# Contacts between a minibinder and a Prevotella DUF4280 protein

An isoleucine in a loop near the target's C terminus stood out at this site, offering both a hydrophobic side chain and a backbone available for hydrogen bonding. The target was a DUF4280 domain-containing protein from an unclassified Prevotella, possibly just one domain of it. All structures and outcomes here were predicted by a model rather than measured, and real binding may differ.

Target sequence: MGKIVTNGAMLQCSFGTTPCSLAVSDPTRPQCGNMLVATIQDNTPANIPTFGMCQSLNNPQVSTATSAAMGTLTPQPCVPAITGAWAPGSAEMKVNGSPVLTNSCKCSCMWSGIISVQNPGNAAIADVK

Starting minibinder, 92 residues: DEKKIIEKLEKLKKSEEFKELIKKLKGEEDDLVIAVDGDNMSFLFGDGKWFDVNISKDGDKYSFEIDTSKKGMDLSEEEKNLIKDALNKVFN

Predicted complex (target, then binder):
Amino acid sequence: MGKIVTNGAMLQCSFGTTPCSLAVSDPTRPQCGNMLVATIQDNTPANIPTFGMCQSLNNPQVSTATSAAMGTLTPQPCVPAITGAWAPGSAEMKVNGSPVLTNSCKCSCMWSGIISVQNPGNAAIADVK
Amino acid sequence: DEKKIIEKLEKLKKSEEFKELIKKLKGEEDDLVIAVDGDNMSFLFGDGKWFDVNISKDGDKYSFEIDTSKKGMDLSEEEKNLIKDALNKVFN
């Protein structure tokens, strides 16, 4: 059982320095608590712009900067390189064939960051599976 | 008082009368999630159709306004009245 995730959700990356606000602007979406409902396909740069700085040594910019700093971890700007849809998504609700995003969903960055939902973006009381 | 509203909504969702109404509106059975945020209810269907219901209370009586202004689905005035009737039976 999960909570419906909407526009304005607070996201976190395991290698990011700051949270990210999920951006959903498609006006055709259902609304929950007066906020547009997100789906597992909301994984683009328009949806997830940045987590501030990236601290992952799998990120070539971070590894290069760290080597230049004689091994001192040197974070670089986060440009999320998301590798796929959020998973698992709601079994119960879909929008245009795409499962609705729930607060237990995760997606991954190419640099091994795990992106998770810290706040669903709404105060509505509803449990969705 | 959202707890009381949620209890009544669970009773509504289980009623055969309401299930038949939803089947009539959708043309088939569909999953339904009802989200409650203060005086607003969002009826969210498995296919992504939806509508809101605004709740108000005057003394001991609840009143309901069906809101389709956001174009989540089309409802005739007859259909809106059937939904309000079903809500009144459970809440009042």

In the starting model, binder V36 formed a backbone hydrogen bond with target I125, while binder G46 and G48 did the same with target K94. Binder V33 and L44 rested on target M93, and binder W50 covered target P30 and Q31. Every replacement was made in the binder, on the best design so far, called the baseline.

## Strand 1 and helix 1 beside target I125

The first variant combined A to I at position 35 with D to R at position 37, and it came out behind in the prediction. A35 had only grazed target C32 and A124 to A126, whereas isoleucine pressed against target I4 and C32. Arginine traded the aspartate's contacts with target G33 and A124 for target A123. New packing appeared elsewhere too, so added contact alone did not make a better design.

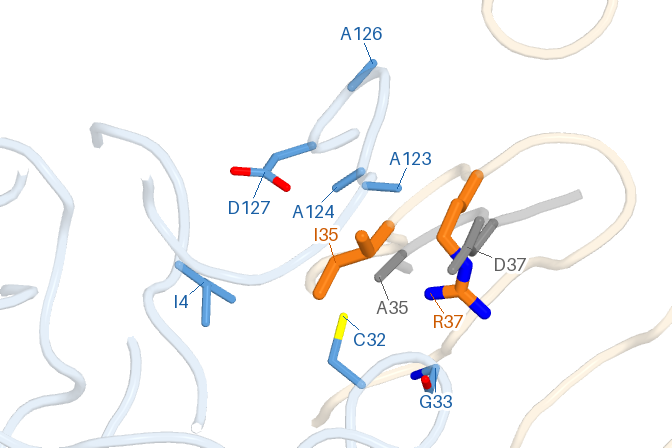
Binder replacements A to I at position 35 and D to R at position 37, with old side chains gray, new ones orange and target residues, including I4, C32 and A123, blue. These views use one predicted model apiece and draw its polar contacts as dashes; the discussion ignores those that don't recur across predictions.

With E to G at position 2 and F to L at position 45, the design was far inferior by the score. E2 had leaned on target I125 and F45 had skimmed target M93, but the model could not place this variant reliably. Glycine may have loosened helix 1, or the smaller leucine may have weakened the fold.

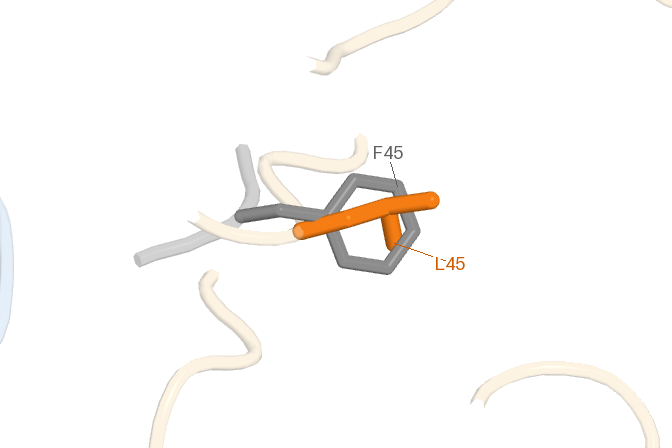
F to L at binder position 45, overlaid on the earlier pose, with no target residue near enough to draw.

The calculation favored V to L at position 36 together with K to I at position 80, and this became the baseline. Leucine kept the backbone bond to target I125, while position 80, in helix 3, had no lasting target contact before or after. The contacts did not explain the gain.

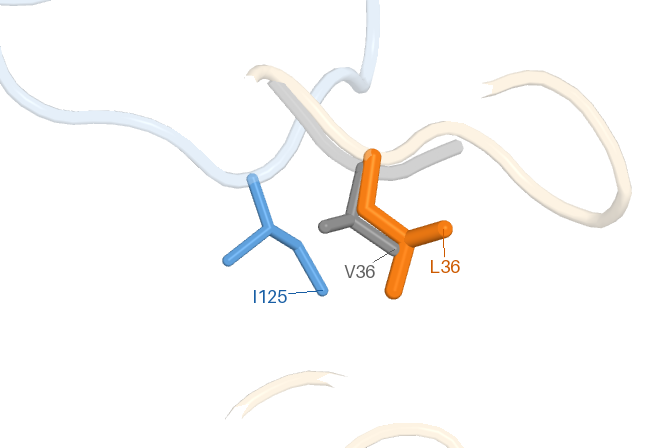
V to L at binder position 36, beside target I125.

Next, L to V at position 36 and D to S at position 52 came out ahead, and both were carried forward. The restored valine still bonded to the backbone of target I125, so leucine was dispensable. D52 had brushed target Q31 and N34, serine made no persistent contact, and binder K70 lost its hydrogen bond to target Q31. Nothing in these contacts accounted for the improvement.

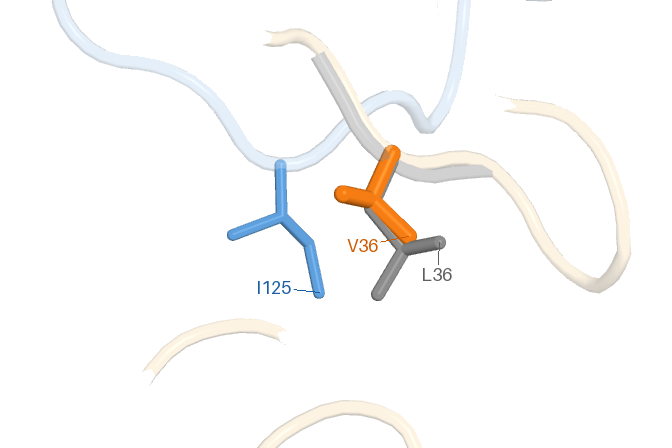
L to V at binder position 36, next to target I125.

## Around target E92 to K94 and the C terminus

A variant with A to K at position 35 and G to M at position 48 was much less likely to bind, by the model. No dependable arrangement emerged for the complex. Lysine may have pushed a charge into the largely nonpolar space around the alanine. G48 had bonded to the backbone of target K94, possibly in a conformation that methionine adopts less easily.

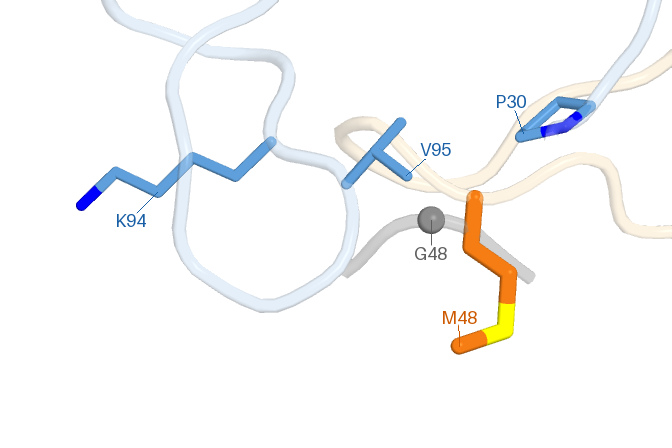
G to M at binder position 48, superimposed on the earlier pose near target P30, K94 and V95.

Pairing I to W at position 6 with D to Y at position 31 proved superior by the score and set a new baseline. I6 had touched target I125. Tryptophan spread across target I125, A126 and D127 and hydrogen-bonded to the I125 backbone, something its indole NH allows and an isoleucine side chain cannot do.

Binder D31 had sat against the like charge of target E92. Tyrosine removed that pairing, lay against target E92, M93 and K129, and hydrogen-bonded to the K129 backbone. Either replacement could plausibly have helped, but their shares could not be separated.

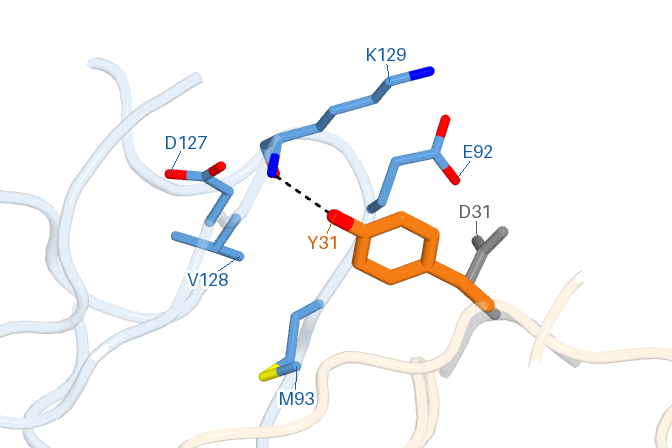
D to Y at binder position 31, among target E92, M93 and K129.

Y to I at position 31 plus W to M at position 50 fell far behind in the prediction. The binder's placement became uncertain. Isoleucine lacked the hydroxyl with which tyrosine could reach the backbone of target K129, and methionine offered no flat ring for target P30 and Q31. Either loss might have mattered.

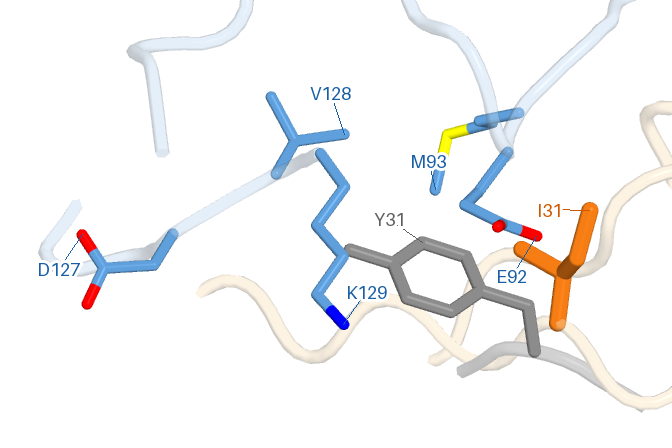
Y to I at binder position 31, laid over the earlier pose with target E92, M93 and K129.

E to K at position 2 with A to L at position 35 was expected to hurt badly. Both original residues had made only glancing contact around target I125, and the variant had no trustworthy pose. Crowding at position 35 would fit the earlier isoleucine and lysine results, although the charge reversal could have contributed.

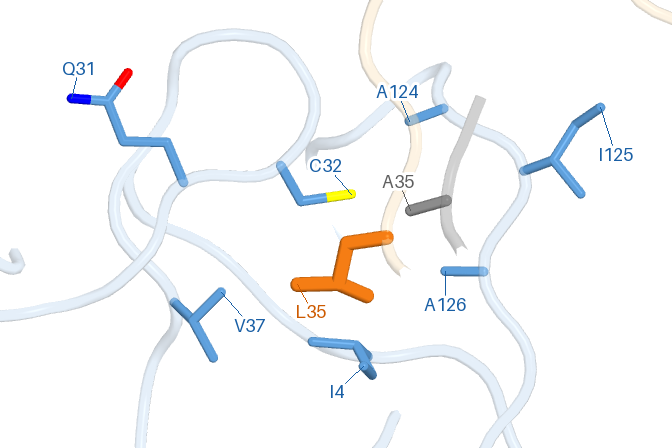
A to L at binder position 35, facing target I4, C32 and A124 to A126.

## The loop at binder position 46

The calculation strongly disfavored I to V at position 34 combined with G to H at position 46. Position 34 kept its faint contact with target I125 and A126. Histidine, however, lost the glycine's backbone bond to target K94, and binder Y31 came away from target M93 and K129. A side chain in this loop probably disturbed the neighboring patch too.

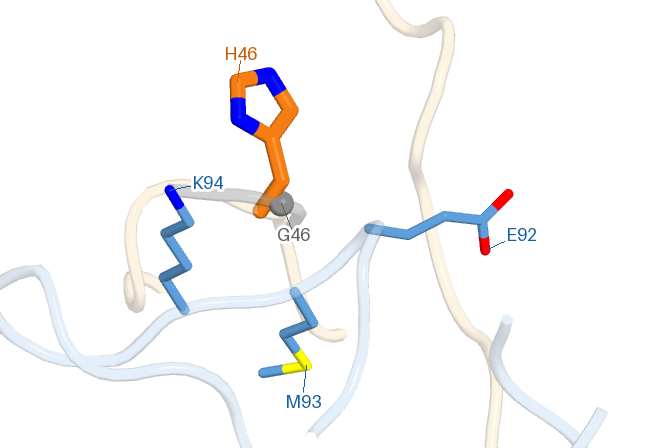
G to H at binder position 46, alongside target E92, M93 and K94.

Combining V to S at position 36 with G to M at position 46 gave a far inferior design by the score. Serine preserved the backbone bond to target I125, but methionine lost the one to target K94. Binder Y31 also let go of target K129, and binder D37 of target G33. The resemblance to the histidine variant pointed toward the missing glycine.

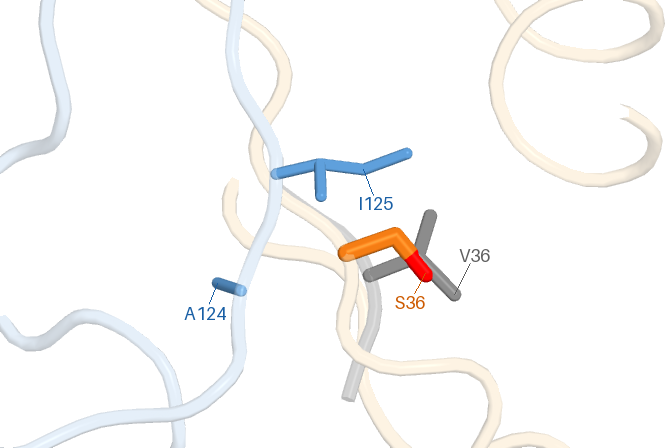
V to S at binder position 36, with target A124 and I125.

## The sheet facing target P30 to G33

L to V at position 44 and W to F at position 50 made binding much less likely, by the model. L44 had lain on target M93 and W50 on target P30 and Q31, and the variant could not be positioned with confidence. Both replacements stayed hydrophobic but were smaller, suggesting that reach mattered at one or both positions.

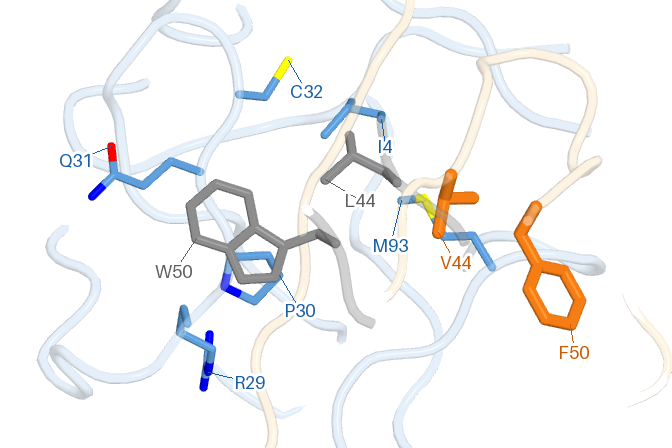
L to V at binder position 44 and W to F at position 50, near target P30, Q31 and M93.

The variant carrying I to L at position 34 and A to Y at position 35 trailed the baseline by a wide margin in the prediction. Light contacts around target I125 and A126 gave way to an unresolved interface. Since leucine matches isoleucine in size, the bulky tyrosine seemed the likelier cause.

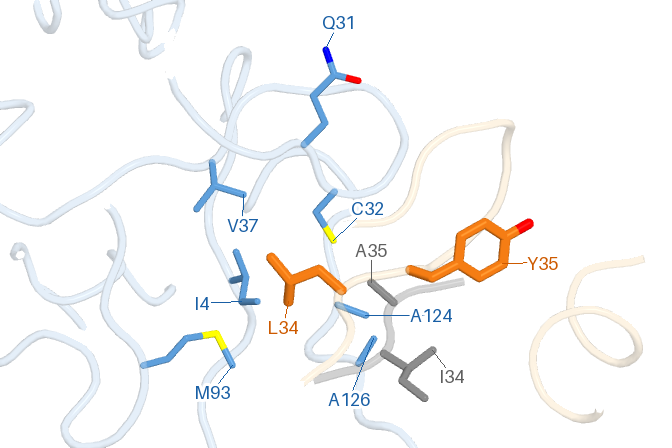
I to L at binder position 34 and A to Y at position 35, with target I4, C32, A124 and A126.

D to W at position 37 alongside W to M at position 50 was heavily disfavored by the calculation. No reliable complex was found. Tryptophan may have been too large for the aspartate's place against target G33 and A124, while the ring over target P30 was again missing.

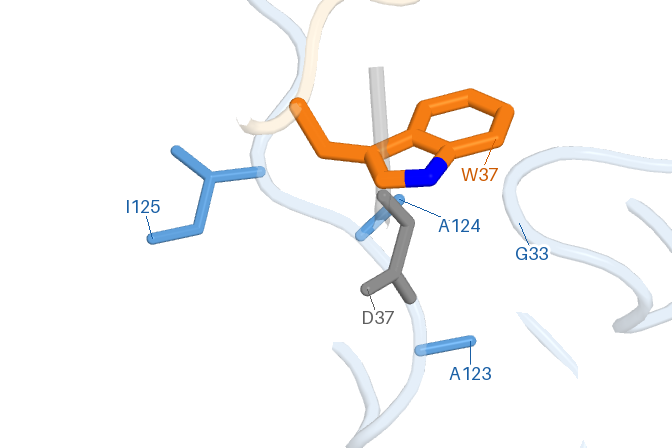
D to W at binder position 37, beside target G33, A123 and A124.

## Helix 1 and the sheet against the target loops

W to F at position 6 with G to V at position 46 came out behind in the prediction. Phenylalanine still covered target I125 to D127 but had no side-chain donor for the hydrogen bond. Binder positions 46 and 48 both lost their backbone bonds to target K94, binder Y31 no longer packed against target K129, and binder E10 approached the like charge of target D127. Either replacement could have been responsible.

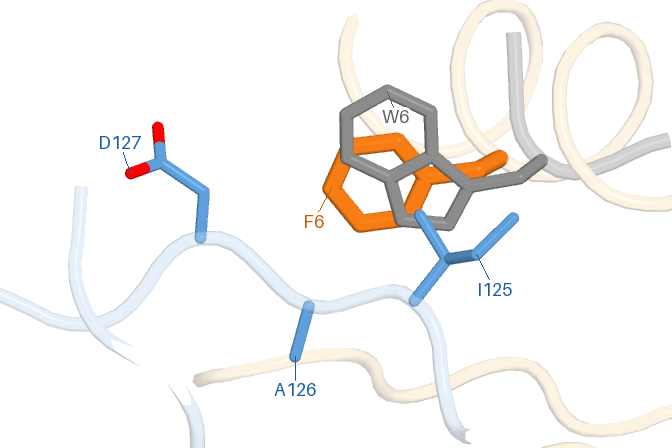
W to F at binder position 6, against target I125, A126 and D127.

Together, F to W at position 45 and D to F at position 47 were expected to hurt greatly. The old residues had only skirted target M93 and K94, respectively, and the new pose was too uncertain to interpret. Extra bulk on both sides of binder G46 may have distorted the loop.

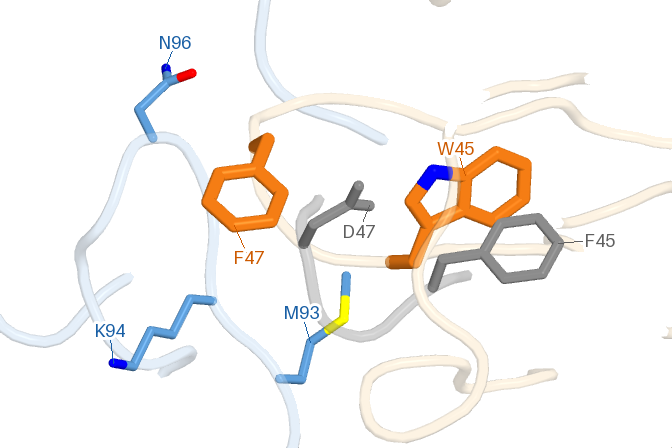
F to W at binder position 45 and D to F at position 47, near target M93, K94 and N96.

A to W at position 35 and D to Y at position 37 left the design far inferior by the score. The model settled on no convincing placement. The large rings probably could not fit where alanine and aspartate had approached target C32, G33 and A124.

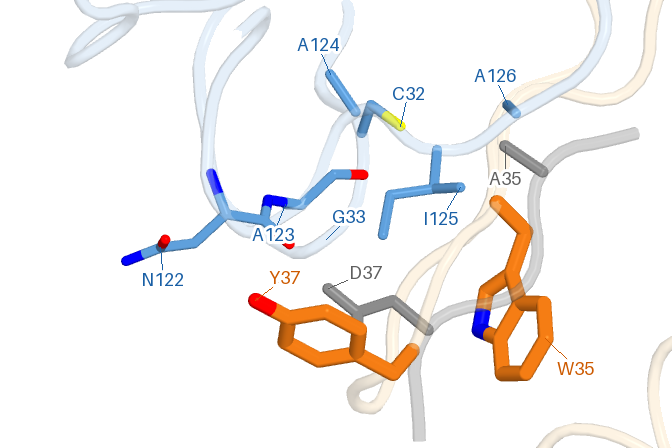
A to W at binder position 35 and D to Y at position 37, with target C32, G33 and A124.

## The whole interface

The best design carried I to W at position 6, D to Y at position 31, D to S at position 52 and K to I at position 80. It came out far ahead of the start in the prediction, with a confidently modelled interface.

Final sequence: DEKKIWEKLEKLKKSEEFKELIKKLKGEEDYLVIAVDGDNMSFLFGDGKWFSVNISKDGDKYSFEIDTSKKGMDLSEEEINLIKDALNKVFN

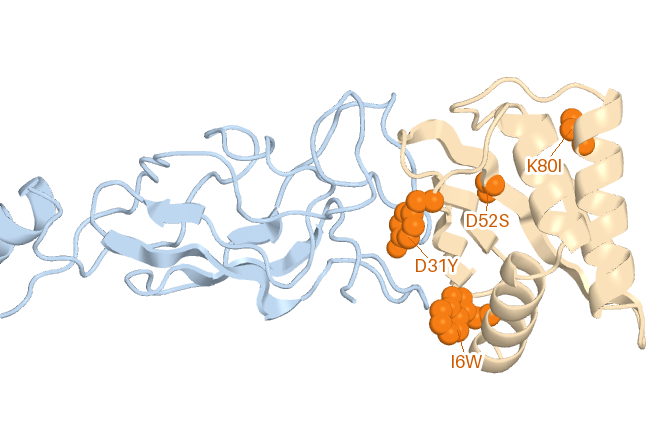
The final complex, with the target pale blue, the binder pale orange and side chains that differ from the start as orange spheres.

The predictions favored a binder that held the target's loops through backbone hydrogen bonds, from binder V36 to target I125 and from binder glycines 46 and 48 to target K94. Around these they favored aromatics that could both pack and donate a hydrogen bond: tryptophan at position 6 over target I125 to D127, and tyrosine rather than an acid at position 31 beside target E92 and K129. The best design also kept leucine at position 44 on target M93 and tryptophan at position 50 on target P30 and Q31.

The calculation disfavored variants that enlarged binder A35 or D37, replaced either glycine, altered F45, or shrank L44 or W50. Because replacements always came in pairs, these preferences were inferences, best supported where they recurred: a small residue at position 35, no added bulk at 37, glycine at 46 and tryptophan at 50.